Mutating a minibinder against a NusA N-terminal domain-containing protein

The target is a NusA N-terminal domain-containing protein from uncultured Oscillibacter sp.

Target sequence: MRGKKQKEPAGMNPAEIFAALELLEKERGIPQTFMMEKIIQAITTAYKRDHEGVENVIVDVDEEHQDLKMFVQKNVVDEEDYVDPPNEMTLEEAKAVSARYEIGDVVNIPVDKMEFGRIAAGNGKQVIIQGLREAERGMVYDEFNSKQHEILTGVVTRVDPR

Starting binder sequence: SEEIYRVDKELVGRVNGETIRASLSVILDEDGTVRPIFRIGGRRIIQTMSAKDRPDSINFSIEFEKRDSDGDIRRLLVRYDGATESATLTEL

Structure prediction before any mutation:
Amino acid sequence: MRGKKQKEPAGMNPAEIFAALELLEKERGIPQTFMMEKIIQAITTAYKRDHEGVENVIVDVDEEHQDLKMFVQKNVVDEEDYVDPPNEMTLEEAKAVSARYEIGDVVNIPVDKMEFGRIAAGNGKQVIIQGLREAERGMVYDEFNSKQHEILTGVVTRVDPR
Amino acid sequence: SEEIYRVDKELVGRVNGETIRASLSVILDEDGTVRPIFRIGGRRIIQTMSAKDRPDSINFSIEFEKRDSDGDIRRLLVRYDGATESATLTEL
């Protein structure tokens, strides 16, 4: 009889993502911060694809506690202006969450942990694989590009933060 | 998609008598996607927003929780105004 009862879920929980990125950094030198941002972009894009109409998604990355939390953002509107349920919440609904909310505020609605895990598993693995390919090309590219950059002065498109 | 616009801000605030430093990057990609990235301590809050026509129409708020040095949960708000390219960090 097995002494273990662990049944792995189909998804990728936050700890698995952090562990994969740590290993990737140790073995291939790919910065964890770079890969995490790529994974988050893929996950949020996939979430929006799976949830028609959702426009704004955030992920809170807690590196210290190795935790990821995903939210859909909803704008607080007056009931007579409530026309976009995926992205809006009535003032009455928002006040039920907290009395501090006013029309024009944004409320974060948590995404279910199981759904996050499924989307992360379906999209995070591909991002990790692509990051590996880019790192391998980047090492070849960095060697090649160094020689070209000495010849070409690179064109910088300025972004003025003012 | 390639980044075509970026604003970087450093924010300083006080929570429970402690000075808190944070940063906000607001990135607009070529396809119009807006990606705010907020960093505070060991946390990053990364957002993907629907496309905007102009940088000065990028407006958003990020509400999040942070545990202070006493272990209490604090609710914080980052607000960005694209017309002025200004941001604030406040405690709720």

Nothing here has been tested in an assay; all structures and effects on binding are model predictions.

The first candidate mutates the starting binder, our initial parent sequence, with G42S + D56E + S61A. For this variant, the interface with the target is predicted to bind far better. Binder loop position 42 keeps its backbone hydrogen bond with target E63, and position 56 has no steady contact either way. On binder strand 5, S61 only grazes target Q73 and V106, whereas A61 rests against V106 and hydrogen-bonds to Q73 through its backbone. A methyl group plausibly suits the nonpolar valine better than a hydroxyl does, though the credit cannot be divided. All three mutations enter the parent sequence.

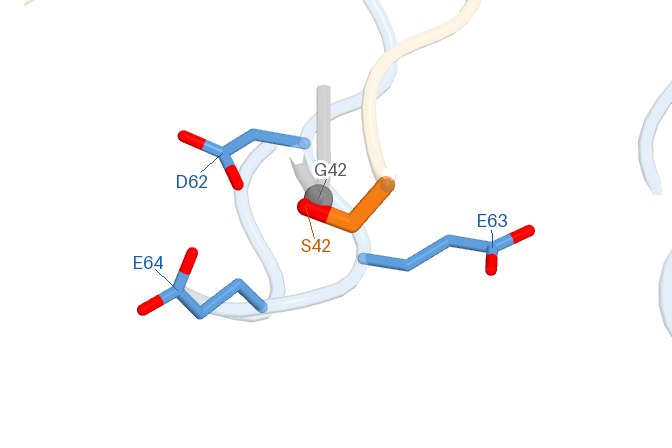
G42S beside target D62, E63 and E64, with the old side chain gray, the new one orange and target residues blue. Only one of the repeated predictions is pictured each time, with dashes for its possible hydrogen bonds; the discussion ignores those that don't recur across predictions.

Under R6E + I46M + S50T, the interface is expected to become weaker. Binder position 6 hardly reaches the target in either form. On strand 4, M46 keeps the isoleucine's contact with target I40 and backbone pairing with V59, and also touches E37. T50 repeats the serine's hydrogen bonds to target K48 and E55. These contacts do not explain the decline, and the parent sequence stays.

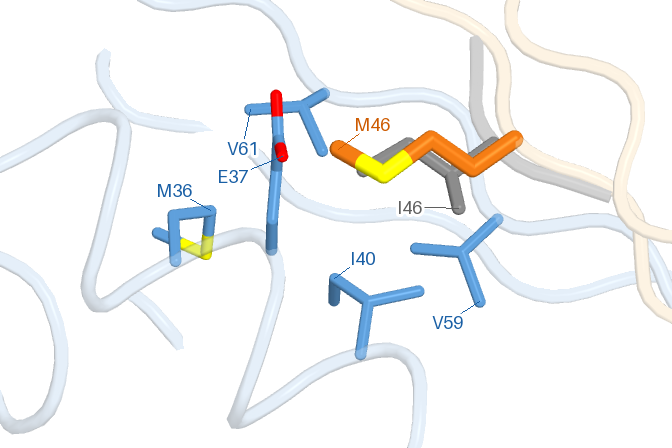
I46M among target M36, E37, I40, V59 and V61.

For E85W, the predicted call is far worse. On binder strand 7, E85 has no steady contact, while the tryptophan leans on target L152. The pose shifts and other contacts appear, including a salt bridge from binder R43 to target D62. The large ring may draw the binder into a less favorable position, so added contacts need not mean improvement. The mutation is dropped.

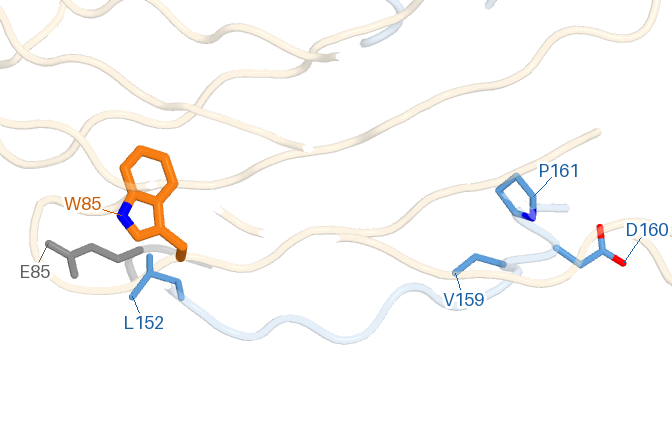
E85W near target L152, V159, D160 and P161.

Once E63L is made in the binder, the predicted interaction remains about as it is in the parent sequence. This strand 5 glutamate forms a salt bridge with target R100. Leucine gives that up, lies against target V106 and N108, and keeps the backbone hydrogen bond to N108. As the pose shifts, binder I45 gains target I58 and binder A61 loses V106. Nonpolar contact seems to offset the lost charge pair, and the parent sequence keeps its glutamate.

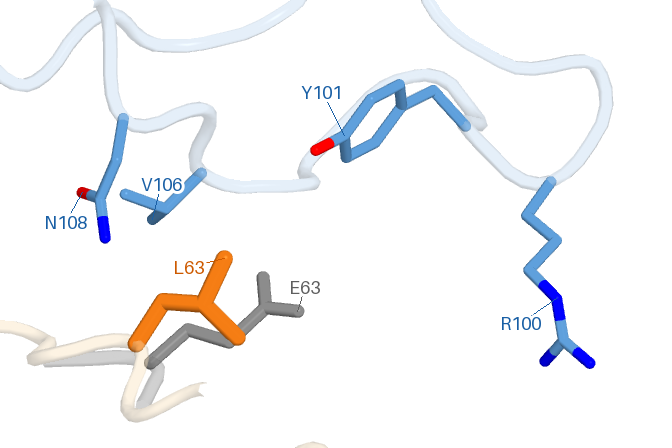
Binder E63L with target R100, Y101, V106 and N108.

Due to S42G + T48V + S50P, the predicted interaction is severely undermined, and the binder can no longer be placed reliably. In the parent sequence, T48 and S50 pair their backbones with target V57 and E55 and also hydrogen-bond to T44 and K48, respectively. Valine and proline remove both hydroxyls, and proline lacks the backbone NH used in strand pairing. Either loss could matter, as could the return to a flexible glycine at 42. None is kept.

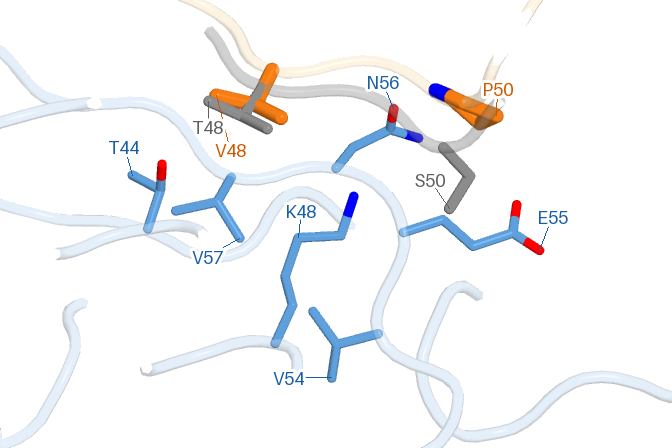
T48V and S50P near target T44, K48, E55 and V57.

For the I46R variant, predicted binding is far worse, with no trustworthy pose. Binder I46 sits against I40 on a target helix while pairing its backbone with V59. This lone mutation shows how sensitive the position is. A long, charged side chain probably cannot settle into that nonpolar spot, even with target E37 nearby. Isoleucine stays.

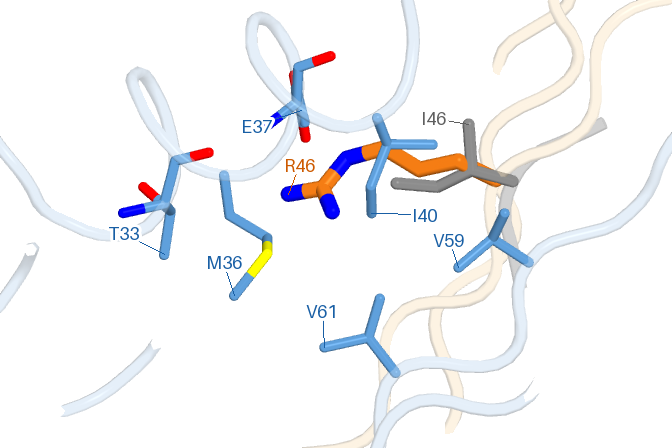
I46R laid onto the earlier design's pose, near target E37, I40, V59 and V61.

Under G41A + I45N + A61S, the interface is predicted to become much weaker, and the model cannot settle on a pose. Binder G41 has no steady contact, but its loop may need glycine's freedom. I45 lies against target D60, and asparagine favors a strand less than isoleucine does. A61S restores a polar group beside target V106. Any of these could contribute, and all are discarded.

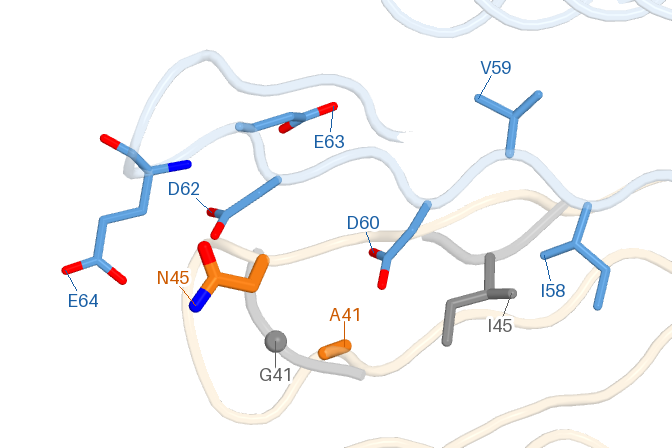
I45N and G41A laid onto the earlier design's pose, near target I58, D60, D62 and E63.

For R39N, the predicted call is better. Neither arginine nor asparagine at this position on binder strand 3 holds a steady contact with the target. The pose shifts, so the benefit may be indirect, but the contacts do not account for it. N39 joins the parent sequence.

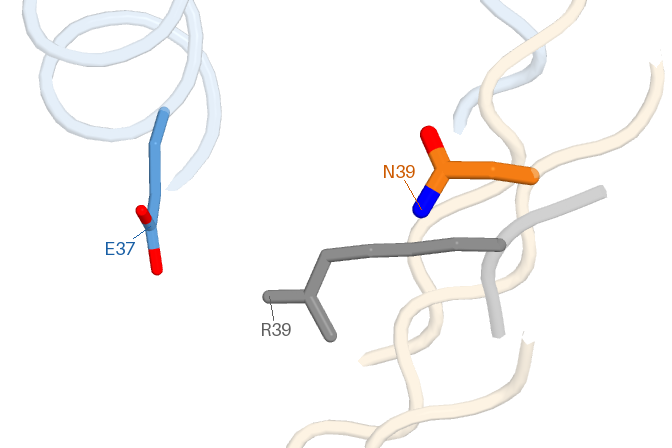
R39N near target E37.

Once E10D + R44Y + L89D is introduced, the predicted interaction is badly weakened and the pose becomes uncertain. Binder positions 10 and 89 have no steady target contact in the parent sequence. R44, which began with salt bridges to target E37 and E63, by now holds only its backbone pairing with V61. Tyrosine might crowd that site, or aspartate in place of L89 might destabilize the binder's own fold. The candidate is set aside.

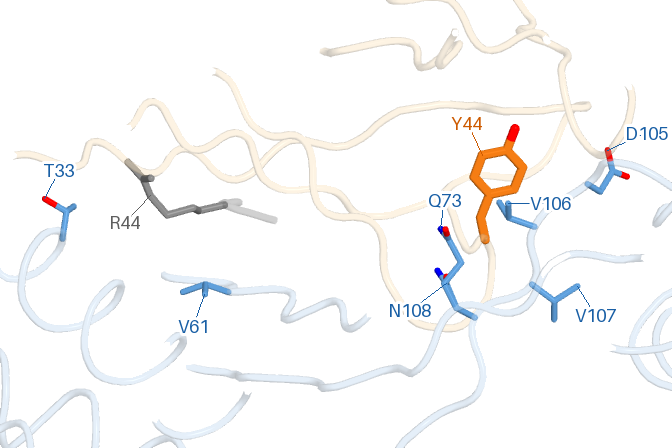
R44Y laid onto the earlier design's pose, with target T33, V61, Q73 and V106 among the residues drawn.

Due to I62D, the interaction is expected to weaken. On binder strand 5, I62 only brushes target I58 and Q73. Aspartate gains a hydrogen bond to Q73, but the pose shifts and binder A61 loses its backbone bond to that same residue. The new bond apparently displaces a useful one, so I62 remains.

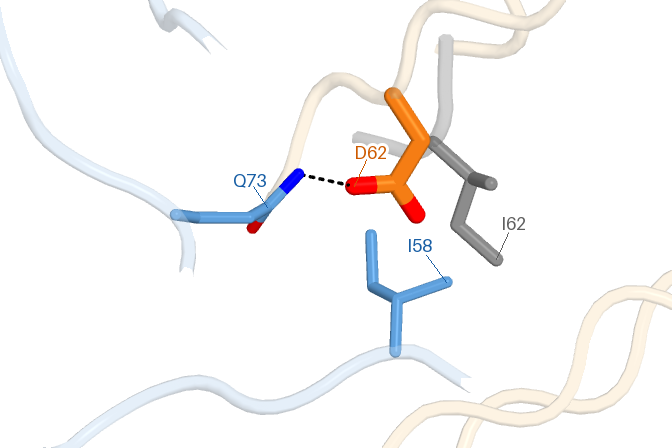
I62D beside target I58 and Q73.

For the R44L variant, the interface is predicted to bind about as well as before. Leucine preserves the backbone pairing with target V61 and adds side-chain contact with M36 and V61. The pose shifts, and binder I46 reaches target E37. Position 44 evidently can do without a positive charge, although the added nonpolar contact brings no clear gain. The parent sequence is unchanged.

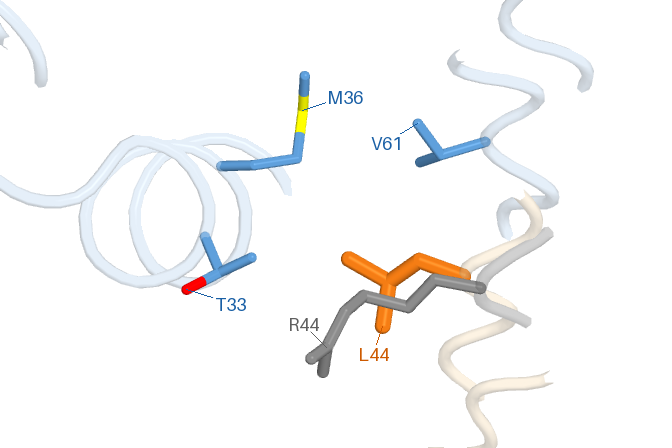
R44L with target T33, M36 and V61.

Under S42V + R44I + E63A, the predicted interface becomes far weaker, with no dependable pose. In the parent sequence, S42 pairs with target E63 and touches E64, R44 pairs with target V61, and binder E63 engages target R100, Y101 and N108. Positions 44 and 63 have each tolerated leucine, so lost charge alone is an incomplete explanation. Branched valine may strain the loop, or alanine may leave too little contact at 63. Nothing carries forward.

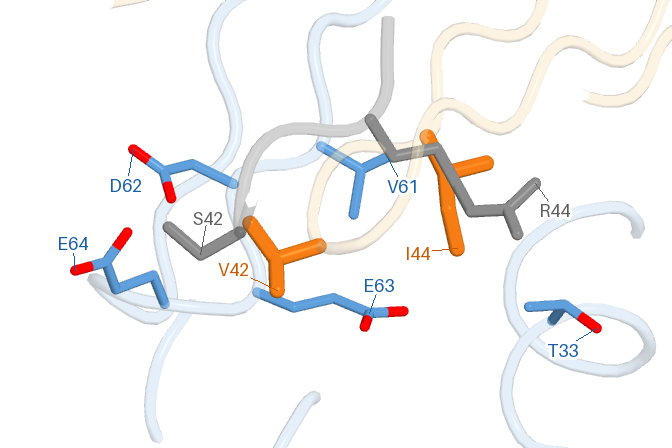
R44I and S42V near target T33, V61, E63 and E64.

For E2D + R44K + R75G, the predicted call is far worse. Binder position 2 stays off the interface. K44 keeps its backbone pairing and gains a salt bridge to target E37 as the pose shifts. On strand 6, R75 lies against target R100 despite their like charges, and glycine removes that contact. Losing it, or loosening the strand with glycine, may outweigh the new bridge. The parent sequence stands.

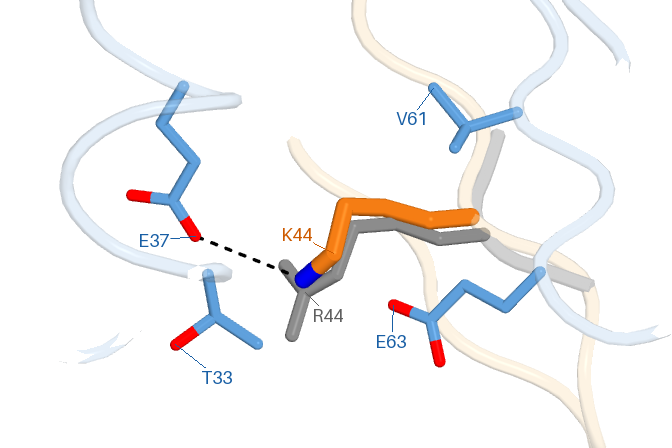
R44K near target T33, E37, V61 and E63.

Once R43H + I45N + I46R is made, the predicted interaction is greatly undermined and no reliable pose emerges. Binder R43 ordinarily forms a salt bridge with target D60 and touches D62, an acidic patch that the shorter, mostly neutral histidine should suit less well. I45N replaces another contact with D60. Since I46R is damaging enough alone, we learn little about its companions, and all are dropped.

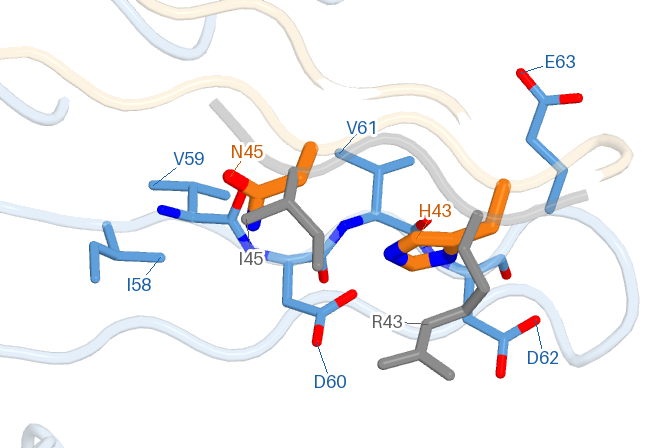
R43H and I45N laid onto the earlier design's pose, along target I58, D60 and D62.

Due to E2W + S42L + S50K, the modelled interaction is much weaker and the binder's placement doubtful. Binder E2 has no steady contact to lose. Leucine puts nonpolar bulk beside acidic target E63 and E64, while lysine replaces the serine that hydrogen-bonds to target K48 with a like charge. Both are plausible causes, neither is isolated, and the parent sequence is retained.

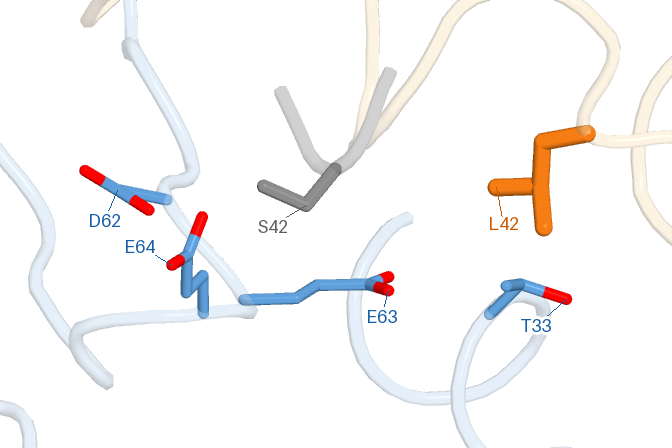
S42L laid onto the earlier design's pose, near target D62, E63 and E64.

For the N39R + R44L + Q47L variant, the interface is predicted to bind better. The restored binder R39 now forms a salt bridge with target E63, and L44 adds side-chain contact to its pairing with V61. On strand 4, L47 gives up the glutamine's hydrogen bond to target Q73, keeps I58 and adds N56. In the shifted pose, binder I46 meets target E37 and binder E63 rests against Y101. Alone, R44L made little predicted difference and N39 was favored over arginine, which points to Q47L or to the combination. All three enter the parent sequence.

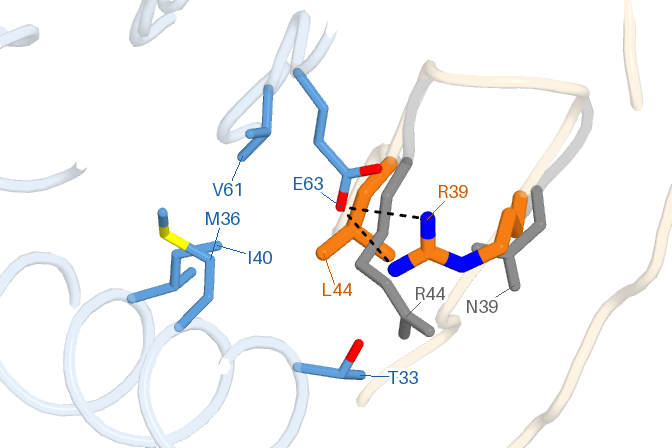
R44L and N39R with target M36, I40, V61 and E63.

Under R39M + I46V + S50D, the interface is expected to become neither stronger nor weaker. M39 loses the salt bridge to target E63, and the smaller V46 keeps I40 and V59 but loses E37. Binder S50, by now only resting on target E55, becomes an aspartate that forms a salt bridge with K48 and pairs with E55's backbone, though close to its negative charge. Gains and losses may cancel, and the parent sequence stays.

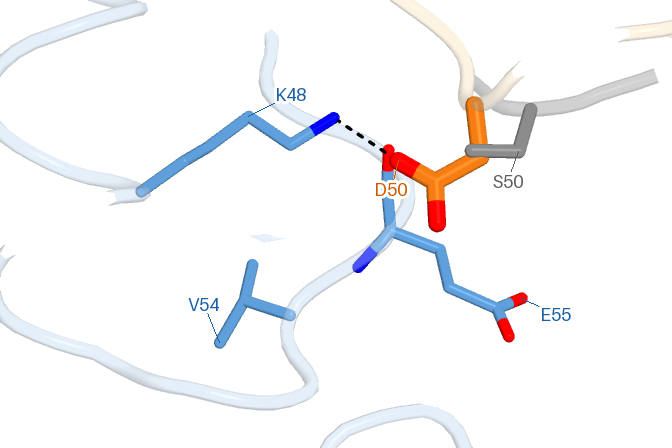
S50D with target K48, V54 and E55.

For I46V + M49L + R75Q, the predicted call is far worse. V46 again loses target E37. On strand 4, L49 settles against target N56, which methionine only skims, and binder S50 gains a backbone bond there. However, binder L47 loses N56, A61 loses V106 and E63 loses its close fit against Y101, while Q75 hardly reaches target R100. I46V was tolerated in the previous combination, so suspicion leans toward the other two mutations. None is adopted.

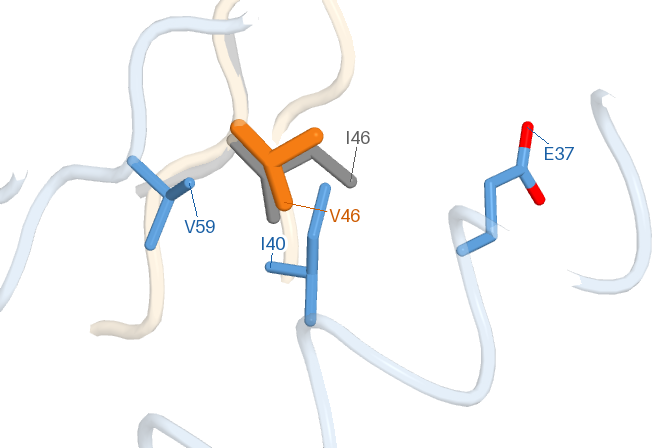
I46V with target E37, I40 and V59.

The best design overall comes from the N39R + R44L + Q47L candidate and is predicted to bind far better than the start. With position 39 back to arginine, its net mutations are G42S + R44L + Q47L + D56E + S61A.

Final binder sequence: SEEIYRVDKELVGRVNGETIRASLSVILDEDGTVRPIFRIGSRLIILTMSAKDRPESINFAIEFEKRDSDGDIRRLLVRYDGATESATLTEL

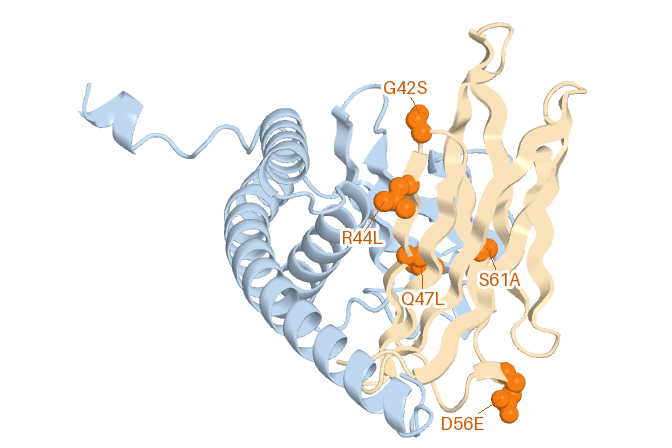
The whole final complex, with the target pale blue, the binder pale orange and side chains that differ from the start as orange spheres.

The predictions favor a binder that lays strand 4 and its preceding loop along the target's exposed strand, with binder positions 42, 44, 46 and 48 pairing their backbones with target E63, V61, V59 and V57. Position 46 calls for a compact nonpolar side chain against target I40, preferably isoleucine. The favored design has leucine at 44 and 47, against target V61 and I58, isoleucine at 45, threonine at 48 beside target T44, and small polar residues at 42 and 50. Its R43 and R39 complement acidic target D60 and E63, although the bridge from 39 appears dispensable.

On strand 5, the predictions favor alanine at 61 against target V106, isoleucine at 62, and either glutamate at 63 for target R100 or leucine for V106. Binder R75 seems worth keeping despite the like charge of target R100, since both candidates that replace it fare far worse, albeit with other mutations. The clearest things to avoid are arginine at 46, aspartate at 62 and tryptophan at 85. Proline at 50, asparagine at 45 and larger nonpolar residues at 42 are also suspect, though they appear only in combinations.